# Side-chain changes in a nanobody against a Lysobacter DUF695 protein

This site on the DUF695 domain-containing protein from Lysobacter is chemically mixed. Its strands and loops carry many acidic side chains alongside aromatic, aliphatic and basic ones. Covering such a surface strips water from charged groups, and a binder has to repay that cost.

Target sequence: MGWWSRWFGKRGIAENGEHAVIVSFDYGSPDTAALAELGEQLRAALGDSGDGEYDGHEIAENGSDGTFFMYGPDADRILARVRPLLEGHGQLRHLTARLRYGEAGRNAPETVLEIG

Starting nanobody: EVQLLESGGGEVQPGGSLRLSCAASDFTLRRTNMSWYRQAPGKQREWVSTIKYDGSTNYAESVKGRFTISRDNAKNTLYLQMSSLRAEDTAVYYCAKARQLATGPVPDESGYAYWGQGTLVTVKP

Computed backbone of the complex, before any changes:
């Protein structure tokens, strides 16, 4: 498998370029290892399904809030894949997903959703 | 973990040129805003230049027309081409991963900055 022009390139990327799902959250816990573990779960879920790529996270120095970054051909499929993992983590509060339906810097449509 | 590794610093005569490199690992450089900062001895760190995720660039007034920020997405590497160097450009130069630009009502956390170790540029008097 490994050859992307096969199927992925013909779907969302071909239409509007790379989509993004950027999830912001409040945290309020000193347990940054738990966030890193969640990030690896997001990476595995997106990689195993082929729905996208997890590209890391950011967290405030004091641990008050953070952001997960995910990319792929279809922001809706990415969100659907990762939403149960995000909602299942009881320490994340005020989850807000920003979905970009196309390449950055191209005036791609965006939707902002509260998901927890 | 995000890592940034600067190189390319050294000594140069006034009017000379240098090209700084910043190799990035554990994130995809083209998806983020990237900046160069510098810190001269005894001074506060100051912003030099930014390249945004959309490819647009901005420069501090003191370096406009002399410095060019760029990137090579295939190598995940940021560059700063410096020309017409002056004594006041002497500093340790740092690359930094700026927080990705958030638009709309979602929170934006200023202060998410990952920094490299720095590379020294010395412009001889």
């Amino acid at each position: 498998m490994g050859w992307w022009s096969r199927w992925f390139g013909k779907r969302g990327i071909a239409e509007n370029g790379e989509h993004a799902v950027i999830v912001s959250f409040d945290y309020g816990s000193p347990d940054t290892a738990a966030l890193a573990e969640l990030g690896e779960q997001l990476r595995a879920a997106l990689g195993d399904s082929g729905d996208g790529e997890y590209d890391g996270h950011e967290i405030a120095e004091n641990g008050s809030d953070g952001t997960f970054f995910m990319y792929g051909p279809d922001a809706d499929r990415i969100l659907a894949r990762v939403r149960p993992l995000l909602e299942g983590h009881g320490q994340l509060r005020h989850l807000t997903a920003r979905l970009r339906y196309g390449e950055a810097g191209r005036n791609a449509p965006e939707t902002v959703l509260e998901i927890g | 973990e995000v890592q940034l590794l600067e190189s390319g610093g050294g000594e140069v005569q006034p009017g000379g040129s240098l090209r700084l490199s910043c190799a990035a690992s554990d994130f995809t450089l083209r998806r983020t805003n990237m900046s160069w900062y510098r810190q001269a001895p005894g001074k506060q760190r100051e912003w030099v230049s930014t390249i945004k995720y959309d490819g647009s660039t901005n420069y501090a007034e003191s370096v406009k027309g002399r410095f060019t920020i760029s990137r090579d997405n295939a190598k995940n590497t940021l560059y700063l081409q410096m020309s017409s160097l002056r004594a006041e450009d002497t500093a340790v130069y740092y690359c930094a991963k700026a927080r990705q630009l958030a638009t709309g009502p979602v929170p934006d956390e200023s202060g998410y900055a990952y920094w490299g170790q720095g590379t020294l540029v010395t412009v001889k008097p």

Every structure here, and every gain, loss or tie, is computed rather than measured. Each design alters the incumbent, the best nanobody so far. Residues are numbered sequentially along each chain, with no antibody numbering scheme.

## Arginine 31 to lysine

Arg31 lies in CDR1, the first binding loop. Its partners are unknown because the starting nanobody has no reliable placement on the target. Swapping in lysine is predicted to leave a weaker binder, so the incumbent stays. The charge is preserved, but the variant is also unplaced, and no contact explains the loss.

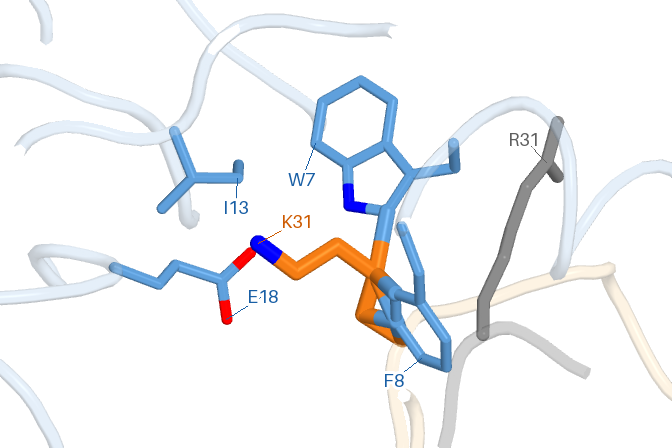
Arginine 31 to lysine near target Trp7, Phe8 and Glu18, with the old binder laid onto the new pose, the old side chain gray, the new one orange and target residues blue. Here and below, any dashes link polar atoms that lie close in one sampled model; only those that persist from model to model count as bonds in the text.

## Arginine 99 to asparagine and glutamine 100 to isoleucine

Both residues belong to CDR3 and have no established partners. The variant with Asn99 and Ile100 is predicted to bind less favorably than the incumbent. Its placement is uncertain, and neither change can be blamed separately.

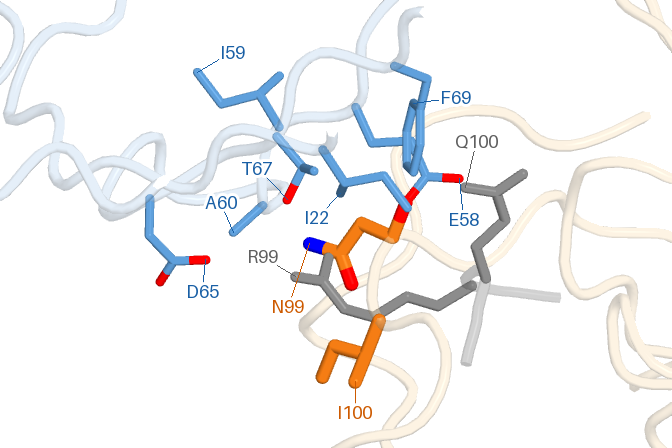
Arginine 99 to asparagine and glutamine 100 to isoleucine, near target Ile22, Glu58, Asp65 and Phe69.

## Threonine 28 to leucine

Leucine replaces a small polar CDR1 residue whose contacts are unresolved. The predicted interaction suffers, so Thr28 stays. No dependable structure shows why.

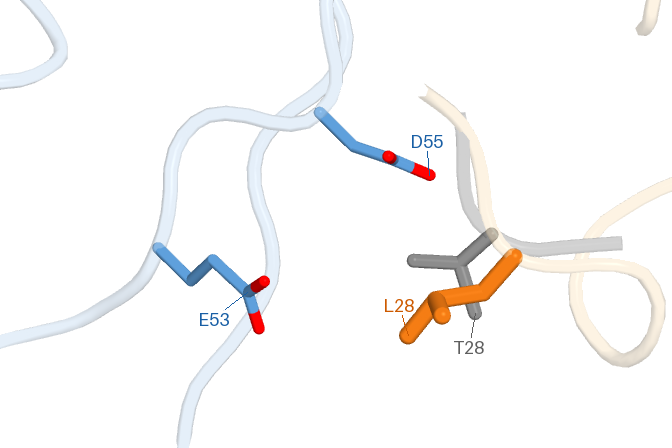
Threonine 28 to leucine, near target Glu53 and Asp55.

## Arginine 31 to histidine and glutamine 100 to phenylalanine

These changes put rings at CDR1 and CDR3 positions with no known contacts. Swapping in both is expected to weaken binding, and neither is kept. The complex remains too uncertain to supply a reason.

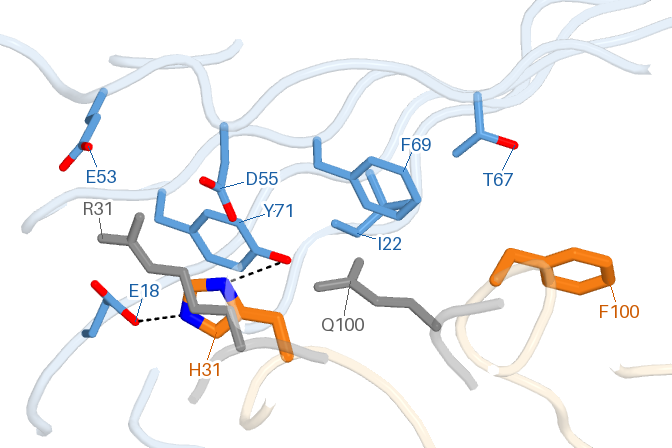
Arginine 31 to histidine and glutamine 100 to phenylalanine, near target Glu18, Asp55, Phe69 and Tyr71.

## Threonine 28 to arginine

Arginine adds positive charge in place of Thr28, still without a defined partner. The modelled variant binds about as favorably as the incumbent, which is retained. No clear binding geometry emerges.

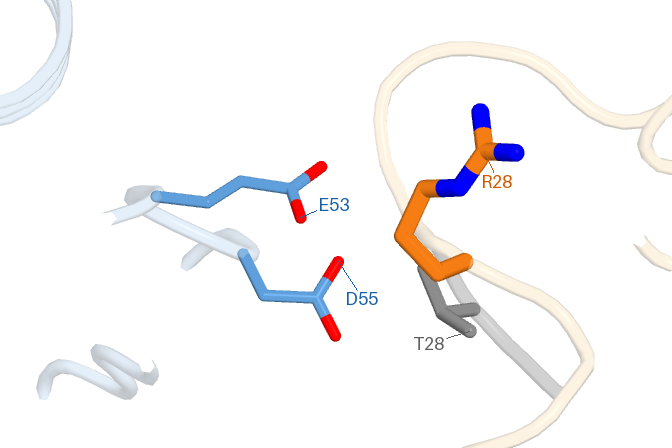
Threonine 28 to arginine, near target Glu53 and Asp55.

## Arginine 99 to asparagine and threonine 103 to tyrosine

This design removes a charge and adds a ring in CDR3, where contacts are undetermined. The computed interaction suffers, and both changes are dropped. Both designs containing Asn99 lose ground, which suggests that Arg99 is useful, although neither isolates it.

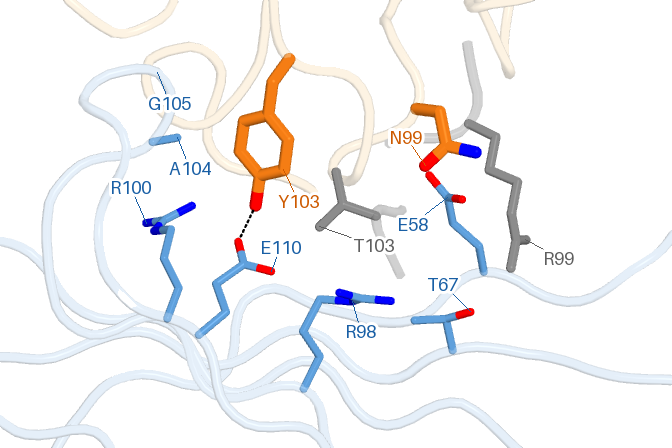
Arginine 99 to asparagine and threonine 103 to tyrosine, near target Glu58, Thr67, Arg98 and Arg100.

## Phenylalanine 27 to tyrosine and lysine 97 to serine

CDR1 gains a hydroxyl and CDR3 loses a charge, at positions with no assigned partners. Swapping in the pair is predicted to give a weaker binder, so neither is carried forward. The variant's uncertain placement leaves the cause open.

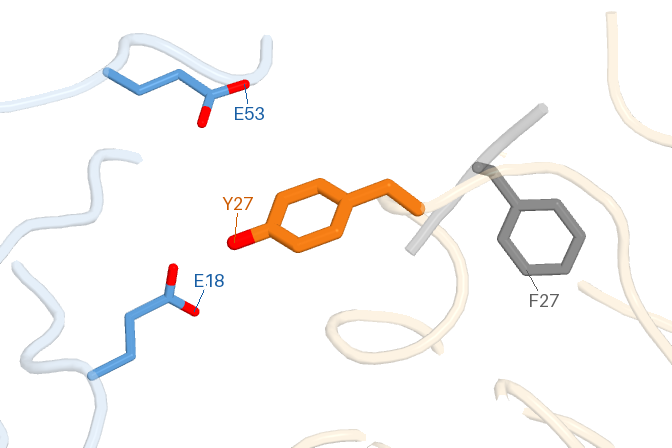
Phenylalanine 27 to tyrosine near target Glu18 and Glu53, with the old binder laid onto the new pose.

## Arginine 30 to lysine

Lysine preserves the charge of Arg30, a CDR1 residue whose contacts are unresolved. In the modelled complex, the variant binds about as favorably as the incumbent, which stays. Lys30 makes no lasting contact with the target.

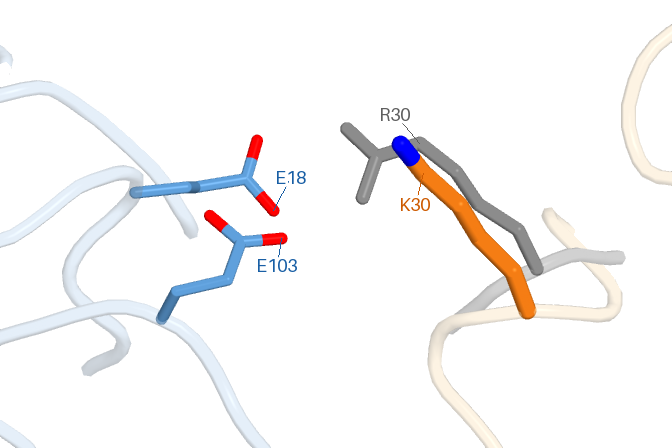
Arginine 30 to lysine, near target Glu18 and Glu103.

## Arginine 30 to asparagine

Asparagine removes the charge from the same position. The predicted interaction is essentially unaffected, and Arg30 remains. The placement is unsettled, but the two ties suggest that this position is tolerant in the starting nanobody.

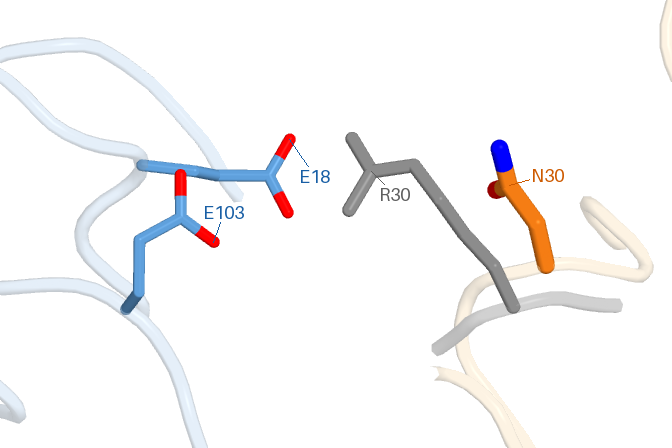
Arginine 30 to asparagine, near target Glu18 and Glu103.

## Glutamine 100 to proline

Proline restricts the CDR3 backbone where Gln100 has no known partner. Swapping it in is expected to leave an about equally good binder. The complex is still undefined, and the change is not kept.

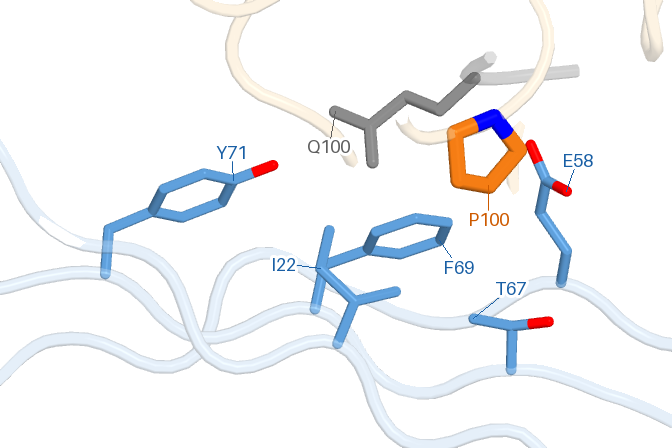
Glutamine 100 to proline, near target Ile22, Thr67 and Phe69.

## Threonine 32 to arginine

A long, positive side chain replaces Thr32 in CDR1, whose contacts are unknown. The variant is predicted to bind far more favorably than the incumbent and takes its place.

The nanobody now has a well-defined position, with Arg32 lying against target Glu58 and Phe69 and forming a salt bridge to Glu58. Arginine probably suits this spot because it can both reach the carboxylate and cover the neighboring ring, which threonine is too short to do.

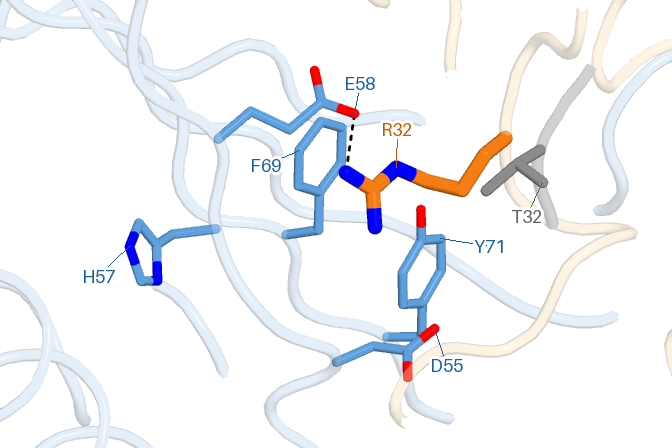
Threonine 32 to arginine, near target Asp55, Glu58 and Phe69.

## Alanine 102 to tyrosine

Tyrosine adds bulk in CDR3, where Ala102 has no persistent target contact. The predicted interaction benefits, and this design becomes the incumbent.

Tyr102 has no persistent contact either, but the nanobody shifts. Its Arg99 now rests on target Ala60, and its Leu101 on target Phe69. Its Gln100 stops packing against target Ile22 and Phe69, and its Thr28 loses a hydrogen bond to target Asp55. The gain appears indirect, perhaps arising from a different loop shape.

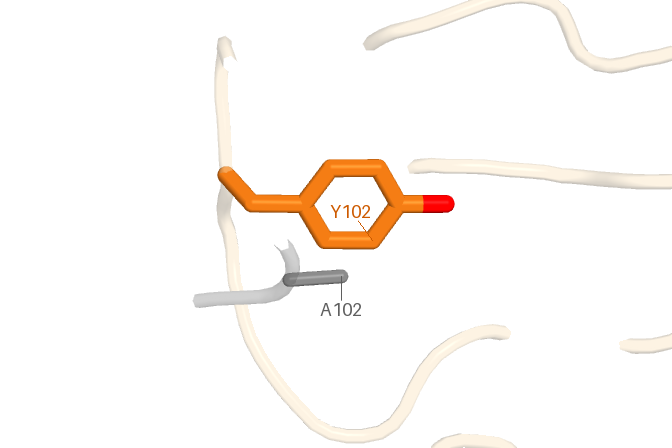
Alanine 102 to tyrosine, with the old binder laid onto the new pose and no target residue close enough to draw.

## Tyrosine 53 to lysine and alanine 113 to glycine

Tyr53 in CDR2 rests against target Ala104, while Ala113 in CDR3 grazes target Glu58. Swapping in lysine and glycine is predicted to leave a far weaker binder, and the incumbent stands.

Lys53 still meets Ala104 but brings positive charge close to target Arg100, and Gly113 has no stable contact. The nanobody shifts, losing the Arg99 and Leu101 packing, while its Thr28 gains a hydrogen bond to target Asp55 and its Tyr114 meets target Glu58. Repulsion, loss of the ring and a looser backbone could each contribute.

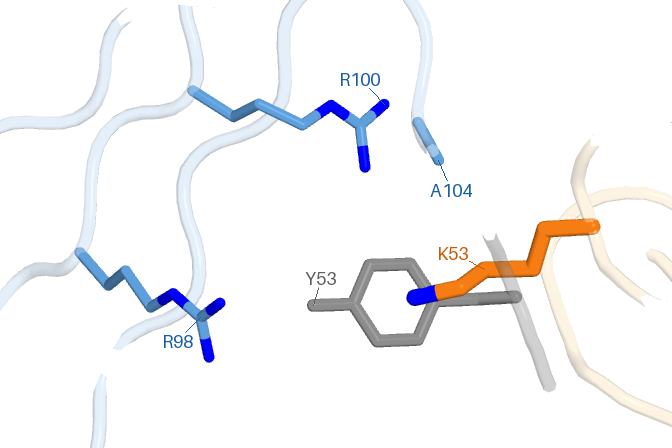
Tyrosine 53 to lysine, near target Arg98, Arg100 and Ala104.

## Arginine 31 to tyrosine and aspartate 54 to arginine

Arg31 forms salt bridges with target Glu18, Glu53 and Asp55 and lies against Asp55 and Tyr71. Asp54 in CDR2 touches target Ala104. With Tyr31 and Arg54, the modelled variant binds far less favorably than the incumbent and is dropped.

It can no longer be placed reliably. Removing the charge that serves the acidic cluster is a plausible cause, although Arg54 may share the blame. The earlier loss with Lys31 suggests that arginine's shape matters too.

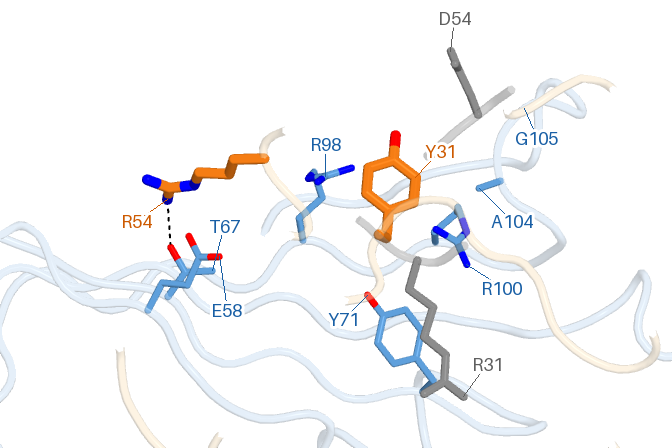
Arginine 31 to tyrosine and aspartate 54 to arginine, with target Glu58, Tyr71, Arg100 and Ala104.

## Threonine 28 to arginine, alongside Arg32 and Tyr102

In this incumbent, Thr28 has a backbone hydrogen bond to target Asp55. With arginine here, the predicted interaction suffers, so threonine stays. Arg28 keeps the bond and adds packing against Asp55, so the contacts do not explain the loss. The same change is neutral in the starting nanobody, which shows that its effect depends on context.

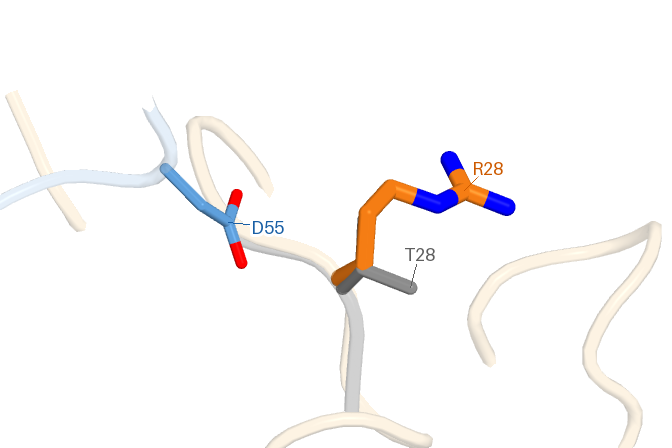
Threonine 28 to arginine, beside target Asp55.

## Alanine 98 to glycine and glutamine 100 to lysine

In CDR3, Ala98 has no consistent target contact, and Gln100 only brushes target Asp65 and Thr67. Swapping in glycine and lysine is expected to give a stronger binder, and both are carried forward.

Lys100 forms a salt bridge with target Asp65, Gly98 has no regular partner, and binder Ala113 settles against target Glu58. The new charge pair is a likely contributor, but glycine may also help the loop adjust, and no design separates the two.

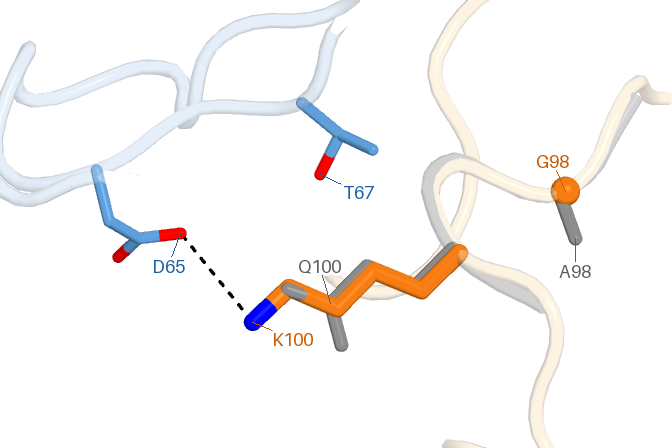
Glutamine 100 to lysine and alanine 98 to glycine, with target Asp65 and Thr67.

## Threonine 28 to tyrosine and tyrosine 53 to aspartate

Thr28 has its backbone hydrogen bond to target Asp55, and Tyr53 lies against target Ala104. The variant with Tyr28 and Asp53 is predicted to bind less favorably than the incumbent, which is retained.

Tyr28 keeps the backbone bond, Asp53 forms a salt bridge with target Arg100, and binder Arg32 gains a hydrogen bond to the backbone of target Asp55. These additions may fail to repay the lost Tyr53 packing, or Tyr28 may carry its own cost.

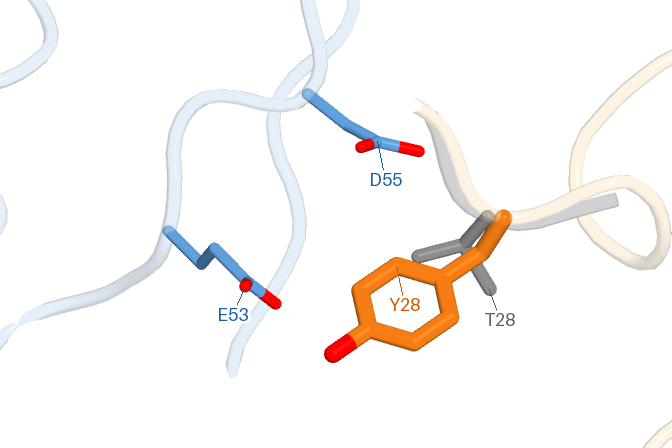
Threonine 28 to tyrosine, near target Glu53 and Asp55.

## The changes carried forward

The best design combines threonine 32 to arginine, alanine 98 to glycine, glutamine 100 to lysine and alanine 102 to tyrosine. It is predicted to bind far better than the start, with a confidently modelled interface.

Final nanobody: EVQLLESGGGEVQPGGSLRLSCAASDFTLRRRNMSWYRQAPGKQREWVSTIKYDGSTNYAESVKGRFTISRDNAKNTLYLQMSSLRAEDTAVYYCAKGRKLYTGPVPDESGYAYWGQGTLVTVKP

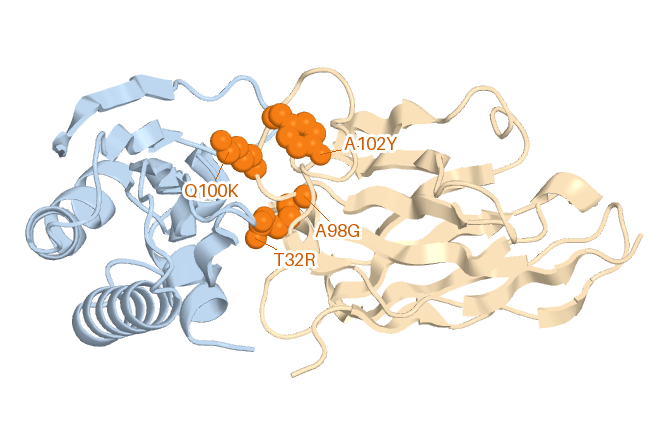
The final complex, with the target pale blue, the binder pale orange and side chains that differ from the start as orange spheres.

The predictions favor positive side chains placed where they can reach particular target carboxylates. In CDR1, Arg31 serves target Glu18, Glu53 and Asp55, while Arg32, the clearest single gain, spans target Glu58 and Phe69. Binder Arg30 also pairs with target Glu18, though it is replaceable in the starting nanobody. In CDR3, Lys97 pairs with target Glu58, and Arg99 and Lys100 with target Asp65.

Around these charges, the favored design packs binder Leu101 against target Ile22 and Phe69, and binder Tyr53 against target Ala104. Tyrosine is preferred to alanine at binder position 102 despite having no steady partner, and nothing tried improves on Thr28.

The predictions argue against replacing Arg31 and, on evidence from paired changes only, against giving up Tyr53, Lys97 or Arg99. They also discourage adding positive charge indiscriminately, whether at binder position 28 or in CDR2 near target Arg100.